Q: The target is a cupin from Actinocatenispora, with this sequence: MPALSYADAPTVEAHGISARPMAVPSRGSTELAIWYLTVPPHSDPQQHSVDREEVFVVRSGVLSGHIDGAAVAAGPGDALLVPPGVEFAVGNSGDEPAVALVCTSAGVTATVQGAPVTPPWSR

The starting nanobody, numbered sequentially along its chain, is: QVQLQESGGGLVQPGGSLRLSCAASGDVDTILVMGWYRQSPGKQRELVATIAKGGVTYHVYSVKGRFTISRENAKNAWYLQMNSLKPEDTGVYYCHAVLDFFQNSWGQGTQVTVSS

Here is the predicted structure of the unmutated complex.
């Protein structure tokens, strides 16, 4: 499966946020999980952590929030790097939608308030 | 969207008990974690207790052994049983849910006052 079509990718949507899996295990990847994330204006993110490194490469708009307690923001072409095990909340405090490519390892598990969560768009 | 409605707050003497209730409606299948926060006068809103979709609970140290979070899945509801109440437990209590994509939903808040 060398080419993975954007047009054929299943979209997962809730609360105005969408994830479009590109290279995930259900589509044939073995080591990586990569999806497009669209974040509406004025998102209100909950702090959580992931057990694998996670990178947000911003395609359009601005992502902002906190990583390990430090305020961060990234615009088009910039990236946010979340190390494994640190608490973060990344959303969109601006007035325009934000789109990012999210990259992490296949099998990533999130923890939110002590509870394990496996995002369906990562599988 | 998920809407949350609290009930059960009130005035109680030190050592007393109250039970808070939270009812959820809307896209309730998107709830990952159910919980309670409180805001004491002059302080920031703080976590009190959580119960995950899988049943795992957490209570902050200051309430451990006195407060118990529980849930009733058939009613999309969760509860905070508060025993041995102290004046420092006074505040506005908010039910809270973490939703898919790690989004938050908040109730309106219910006042709990512990005083003689």
């Amino acid at each position: 499966m060398p080419a993975l079509s954007y047009a054929d990718a299943p979209t997962v949507e809730a609360h105005g946020i969408s994830a479009r899996p590109m290279a995930v295990p259900s589509r044939g990847s073995t080591e990586l999980a990569i999806w497009y994330l669209t974040v509406p204006p004025h998102s209100d993110p909950q702090q959580h952590s992931v057990d694998r490194e996670e990178v947000f490469v911003v395609r359009s708009g601005v992502l902002s929030g906190h990583i390990d307690g430090a305020a961060v923001a990234a615009g088009p072409g910039d990236a946010l790097l979340v190390p494994p095990g640190v608490e973060f909340a990344v959303g969109n405090s601006g007035d325009e939608p934000a789109v990012a490519l999210v990259c992490t390892s296949a099998g990533v598990t999130a923890t939110v308030q002590g509870a394990p969560v496996t995002p369906p768009w990562s599988r | 969207q998920v809407q949350l409605q609290e009930s059960g707050g009130g005035l109680v003497q030190p050592g007393g008990s109250l039970r808070l209730s939270c009812a959820a409606s809307g896209d309730v299948d998107t709830i990952l974690v159910m919980g309670w926060y409180r805001q004491s006068p002059g302080k920031q809103r703080e976590l009190v207790a959580t119960i995950a979709k899988g049943g795992v609970t957490y209570h902050v140290y200051s309430v451990k052994g006195r407060f118990t979070i529980s849930r009733e899945n058939a009613k999309n509801a969760w509860y905070l049983q508060m025993n041995s109440l102290k004046p420092e437990d006074t505040g506005v209590y908010y039910c809270h849910a973490v939703l898919d994509f790690f989004q938050n939903s908040w109730g309106q808040g219910t006042q709990v006052t512990v005083s003689s």

Every structure and binding effect here is a computer prediction, not a measurement.

What do the binder mutations H96L, F102Q and Q103Y do together?

A: They are predicted to destabilize the complex greatly. All lie in CDR3, the third binding loop. In the starting design, binder Phe102 forms a backbone hydrogen bond with target Gln46 and rests against His48, Ala110 and Val112. Binder Gln103 meets target Ile17, while binder His96 only grazes the surface. The mutant cannot be placed reliably, so lost aromatic packing is only a possible cause. The starting design remains the parent, the best design so far, on which each mutant is built.

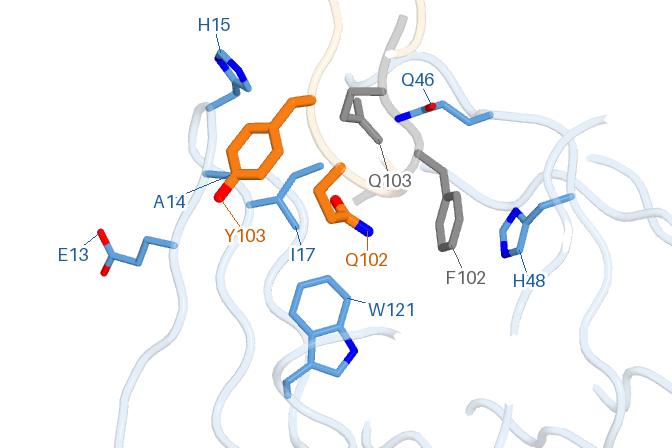
F102Q and Q103Y are shown near target Ile17, Gln46 and His48, with old side chains gray, new ones orange and target residues blue. Dashes in these pictures mark polar contacts in a single prediction; the discussion ignores those that don't recur across predictions.

Q: What about N104I, also in CDR3?

A: This mutation is predicted to stabilize the complex, and the mutant becomes the parent. Binder Asn104 touches target Gln46 and hydrogen-bonds to the backbone of Asp44. Isoleucine gives up that bond but also reaches target Val112 and Gln113. The pose shifts, so binder Thr30 leaves target His15, while binder Leu32 and Val33 gain target Pro120 and Val117, respectively. The added packing probably outweighs the losses.

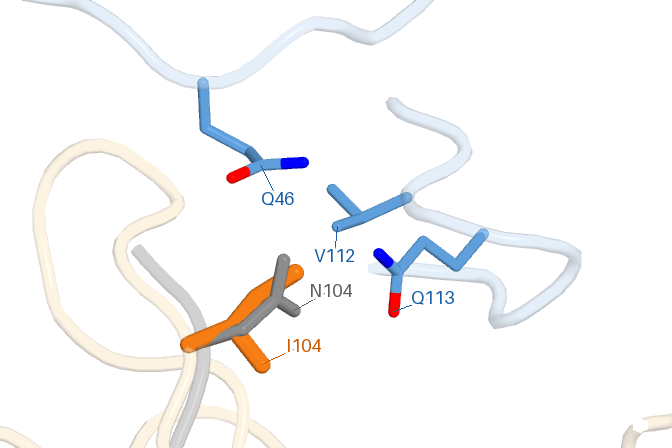
N104I is shown with target Gln46, Val112 and Gln113, with the old binder superimposed on the new pose.

Q: How do V33F and D100E fare?

A: The pair is predicted to destabilize the complex severely, so the parent stays. Binder Val33, in CDR1, lies against target Val117, and binder Asp100, in CDR3, skims target Val12, Ala14, Pro120 and Trp121. Phenylalanine may be too bulky, and glutamate keeps a charge beside a nonpolar patch, but there is no dependable pose to check either idea.

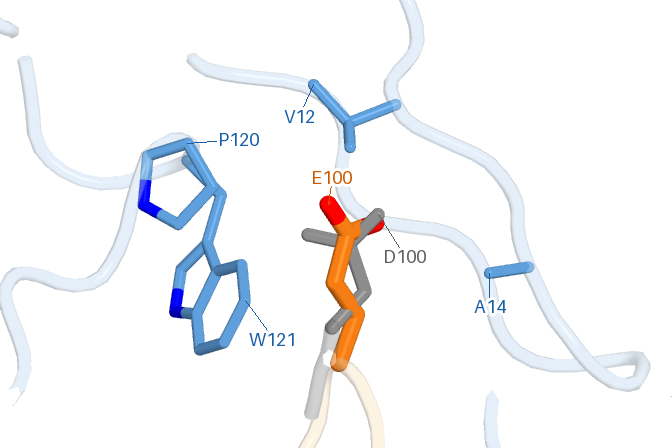
D100E is shown beside target Val12, Ala14, Pro120 and Trp121.

Q: And D100L with F102Y and Q103K?

A: Together they are predicted to stabilize the complex, and all three are carried forward. Binder Leu100 settles against target Val12, Ala14 and Pro120, and its backbone hydrogen-bonds to His15. Binder Tyr102 keeps much of the phenylalanine's packing. Binder Lys103 retains target His15 and adds Gln46 and a hydrogen bond to the Asp44 backbone. Leucine seems a better match than aspartate for its nonpolar surroundings, though this mutant cannot separate the contributions.

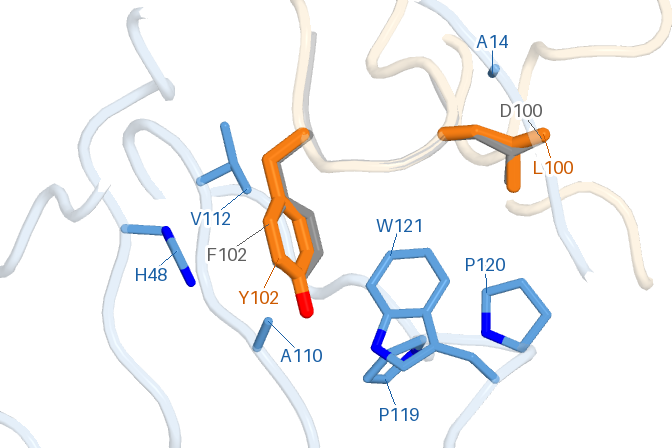
F102Y and D100L are shown among target Ala14, His48, Val112, Pro120 and Trp121.

Q: What does Y58H do in CDR2?

A: It is predicted to leave stability about unchanged, and the parent keeps tyrosine. Either ring lies against target Pro116, which suggests that this contact does not depend on tyrosine in particular.

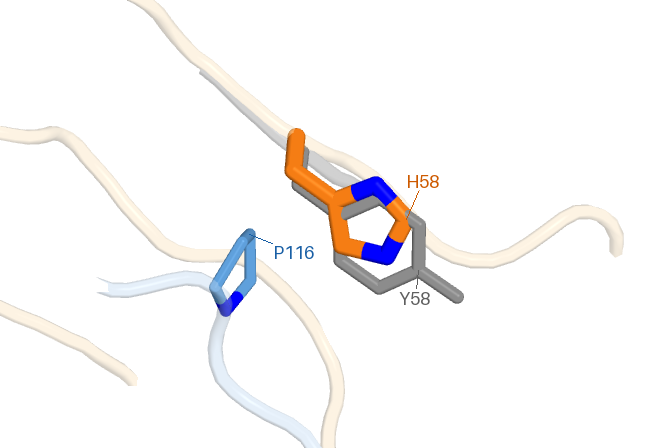
Y58H is shown next to target Pro116.

Q: What happens with T50N, L99D and F101I?

A: This mutant is predicted to destabilize the complex strongly and is dropped. Binder Phe101, in CDR3, spans target Val12, Glu13, Ala14, Ile17, Ser18, Ala19 and Trp121, whereas isoleucine reaches only His15 and Ile17. In CDR2, binder Asn50 loosens the threonine's contact with target Ala115. Binder Asp99 gains a hydrogen bond to target His15, which leucine hardly touches, but that apparently cannot repay the lost packing.

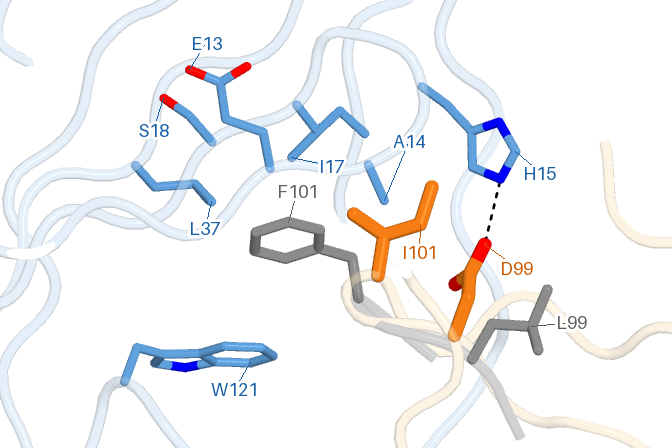
F101I and L99D are shown with target Ala14, His15, Ile17 and Trp121.

Q: Suppose T50N comes with F101W and I104V?

A: That set is also predicted to destabilize the complex greatly, leaving the parent in place. Binder Trp101 covers much the same site as phenylalanine and hydrogen-bonds to the target backbone at Ala14 and Ile17. However, binder Leu100 loses target Pro120 and its bond to His15, binder Val104 falls short of target Val112, and binder Asn50 again makes little contact. The larger ring may disturb its neighbor, but the blame could lie with any of the three.

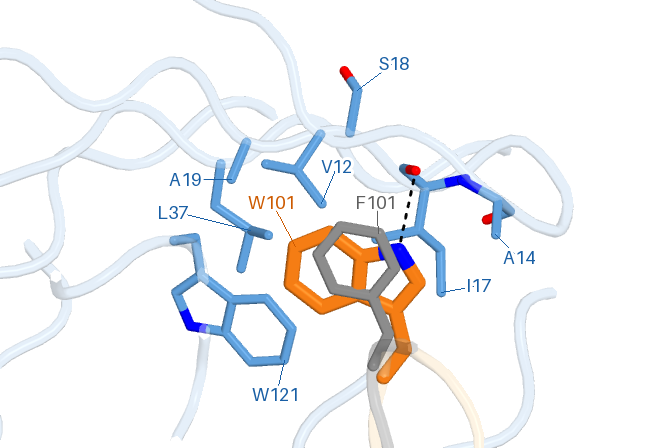
F101W is shown among target Val12, Ala14, Ile17, Leu37 and Trp121.

Q: How about Y58K, F101L and I104Y?

A: They are predicted to destabilize the complex and are not kept. Binder Lys58 still meets target Pro116, but binder Leu101 loses target Val12, Ser18 and Ala19, and binder Tyr104 only brushes target Val112 and Gln113. Binder Leu100 again loses its bond to target His15. Looser packing along CDR3 is a plausible cause.

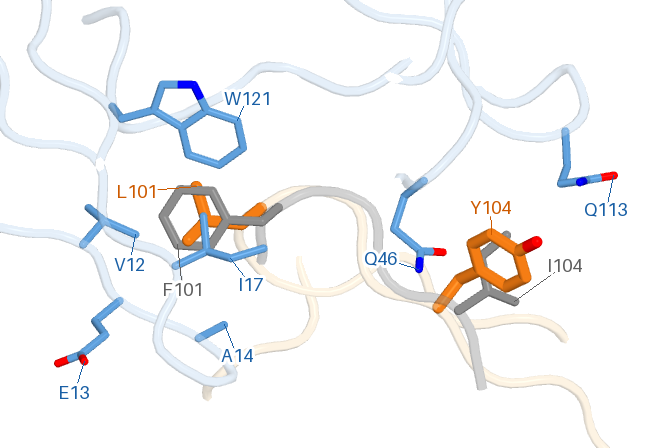
F101L and I104Y are shown with target Val12, Ile17, Gln46, Gln113 and Trp121.

Q: What does L100N do alone?

A: It is predicted to destabilize the complex sharply, so leucine stays. Asparagine touches target Trp121 but gives up Val12, Ala14, Pro120 and the backbone hydrogen bond to His15. The two side chains are similar in size, so the result suggests that this patch prefers hydrocarbon to a polar amide.

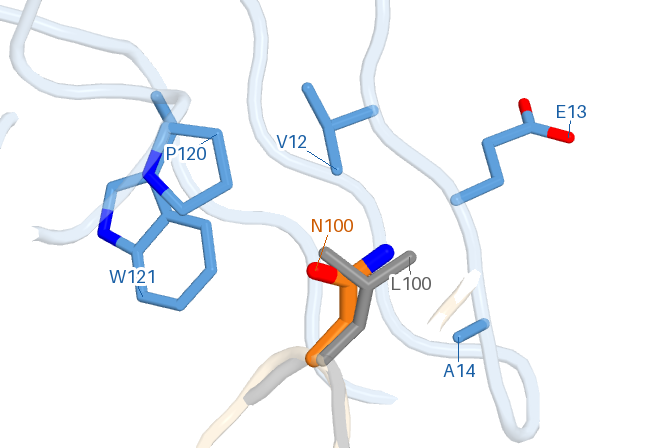
L100N is shown beside target Val12, Ala14, Pro120 and Trp121.

Q: And L100D?

A: Restoring aspartate is predicted to destabilize the complex greatly, and the parent is unchanged. No reliable pose emerges, but replacing leucine against target Val12, Ala14 and Pro120 with a charge is likely to be costly. Earlier parents do adopt a pose with Asp100, so its effect probably also depends on the neighboring loop residues.

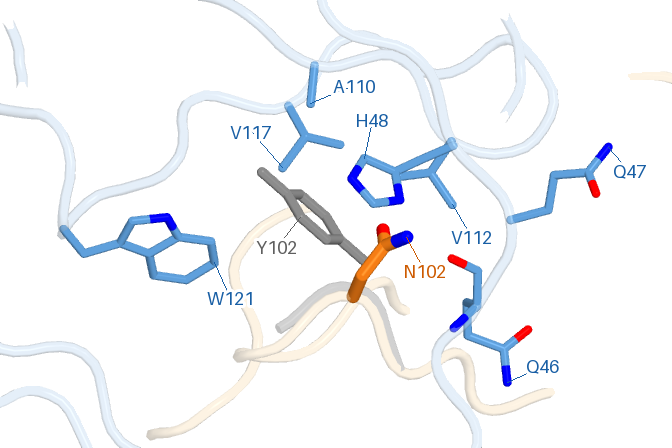
L100D is overlaid on the parent's pose near target Val12, Ala14, His15 and Pro120.

Q: What is the effect of Y102N?

A: This single mutation is predicted to destabilize the complex severely and is discarded. The parent's Tyr102 lies against target His48, Ala110, Val112, Val117 and Trp121. The mutant's placement is uncertain, but a short polar side chain presumably cannot cover this largely nonpolar surface as a ring does.

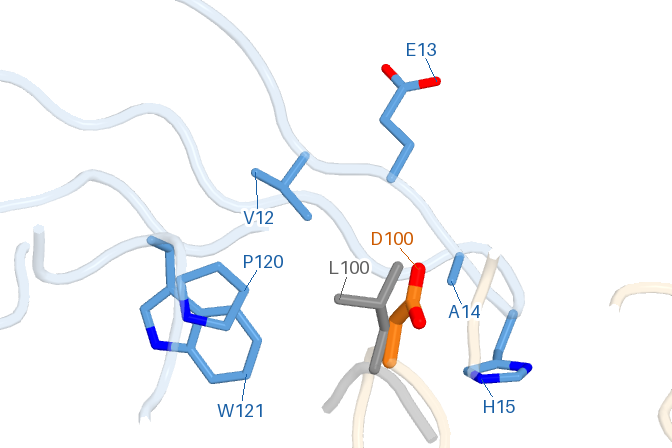
Y102N is overlaid on the parent's pose among target His48, Ala110, Val112 and Trp121.

Q: What about L32R with Y102S?

A: These are predicted to destabilize the complex strongly, so neither is retained. Binder Leu32, in CDR1, rests on target Val117 and Pro120, and arginine would bring a charge there. Serine removes the binder's ring at 102, as asparagine does. Both could hurt, but the mutant has no trustworthy pose to show how.

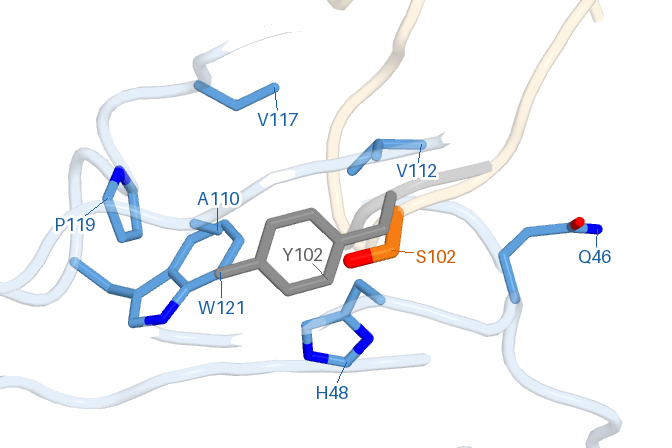
Y102S is superimposed on the parent's pose with target His48, Val112, Val117 and Trp121.

Q: How do Y58H and I104Q fare together?

A: They are predicted to stabilize the complex, and this mutant becomes the parent. Binder Gln104 keeps isoleucine's contacts with target Val112 and Gln113 and adds a hydrogen bond to Gln113. Binder His96 trades its own bond to that residue for packing, joined by framework Trp106. Binder His58 has no steady contact, and Y58H alone makes little difference, so I104Q is the likely source of the gain.

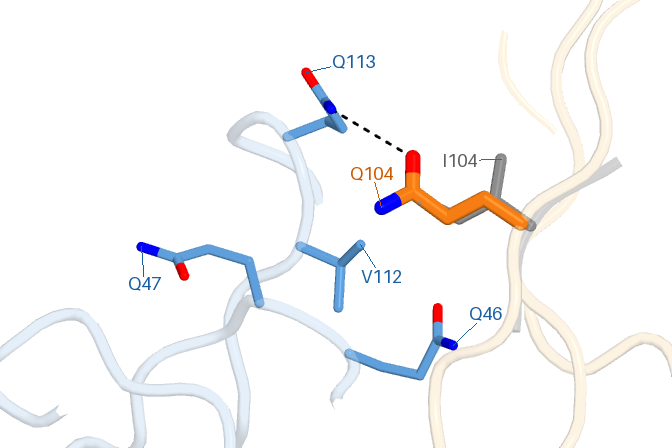
I104Q is shown with target Gln46, Gln47, Val112 and Gln113.

Q: What follows from L32Y and F101L?

A: The combination is predicted to destabilize the complex greatly, and the parent stands. Binder Tyr32 gains a hydrogen bond to the backbone of target Thr118 but leaves Val117. Binder Leu101 holds only target Ile17, Ser18 and Trp121, and binder Leu100 loses its bond to target His15. This fits a preference for phenylalanine at 101, although Tyr32 may contribute.

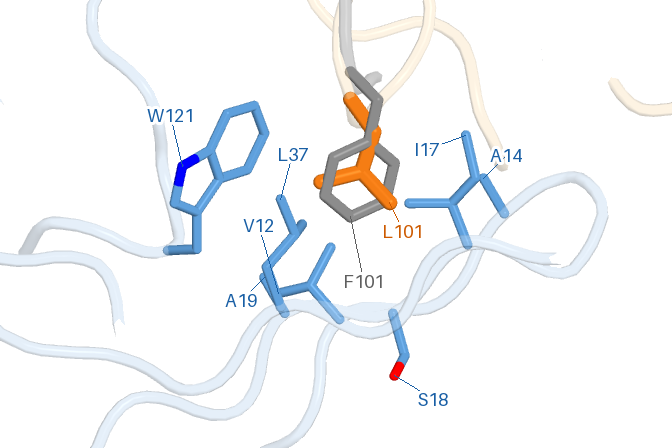
F101L is shown among target Val12, Ala14, Ile17, Ser18 and Trp121.

Q: And L32F, Y102K and K103D?

A: They are predicted to destabilize the complex severely and are set aside. They enlarge binder Leu32, replace the ring beside target His48 and Trp121 with a charged chain, and reverse the binder's charge next to target His15 and Gln46. With no credible pose, the contacts cannot tell which matters most.

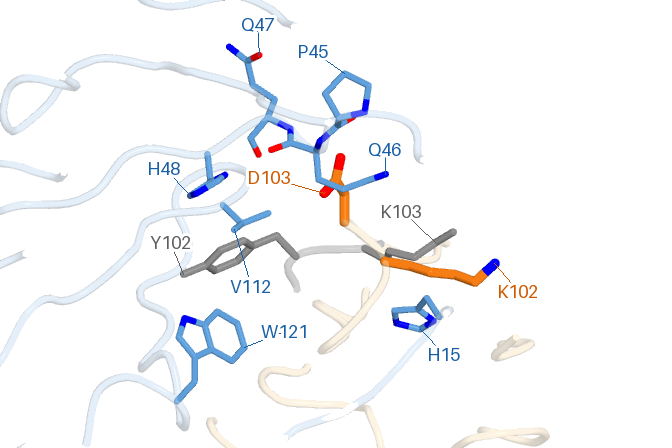
Y102K and K103D are overlaid on the parent's pose near target His15, Gln46, His48 and Trp121.

Q: What does Y102F do?

A: Predicted stability stays about the same, and the parent keeps tyrosine. Phenylalanine preserves the contacts with target His48, Ala110, Val112 and Trp121, and adds Val117 and Pro119 without clear benefit. The ring appears to matter more than its hydroxyl.

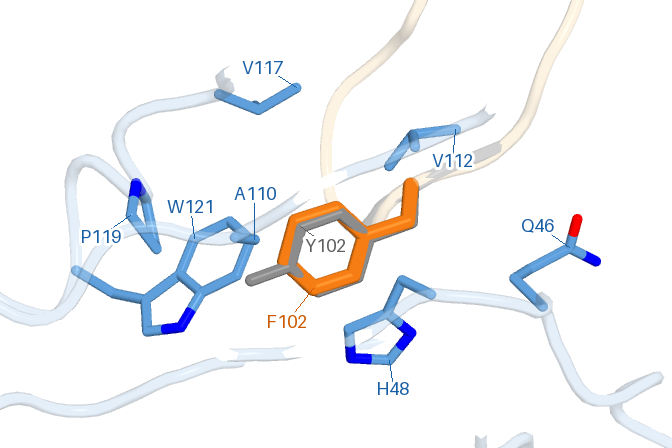
Y102F is shown among target His48, Ala110, Val112, Pro119 and Trp121.

Q: Which design is best overall?

A: It is the current parent, which carries Y58H, D100L, F102Y, Q103K and N104Q, the last reached by way of isoleucine. Together these are predicted to stabilize the complex greatly relative to the start, and the interface is modelled with confidence.

Its sequence is: QVQLQESGGGLVQPGGSLRLSCAASGDVDTILVMGWYRQSPGKQRELVATIAKGGVTHHVYSVKGRFTISRENAKNAWYLQMNSLKPEDTGVYYCHAVLLFYKQSWGQGTQVTVSS

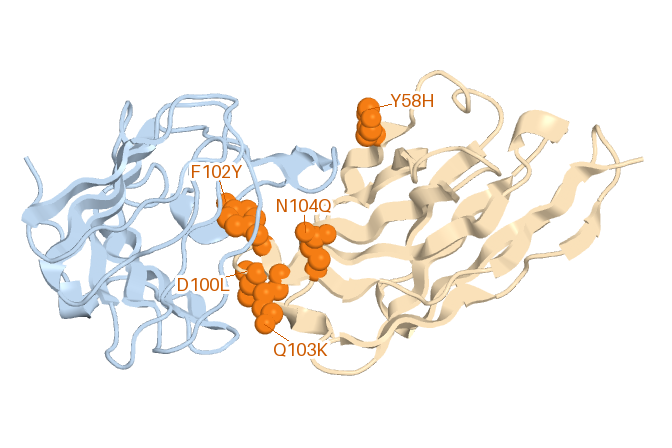
The whole final complex is shown with the target pale blue, the binder pale orange and side chains that differ from the start as orange spheres.

Q: What does this target want from a binder?

A: The predictions favor an interface carried by CDR3, with a hydrophobic run at binder positions 100 to 102. Leucine at 100 suits the patch formed by target Val12, Ala14 and Pro120. Phenylalanine at 101 covers the target strands around Ala14 and Ile17, although its replacements all come with other mutations. Position 102 favors an aromatic ring, tyrosine or phenylalanine, against target His48, Ala110, Val112 and Trp121. At 104, glutamine appears to combine the reach to pack against target Val112 with a hydrogen bond to Gln113.

Around this core, binder Leu32, Val33 and Val98 supply nonpolar contacts with target Val117, and binder Tyr37 hydrogen-bonds to the backbone of target Gln113. Binder position 58 accepts either tyrosine or histidine.

The predictions argue against asparagine or aspartate at 100, against losing the ring at 102 and, less certainly, against replacing Phe101. They favor a new hydrogen bond when the surrounding packing is preserved, and disfavor mutants that gain one while giving up that packing.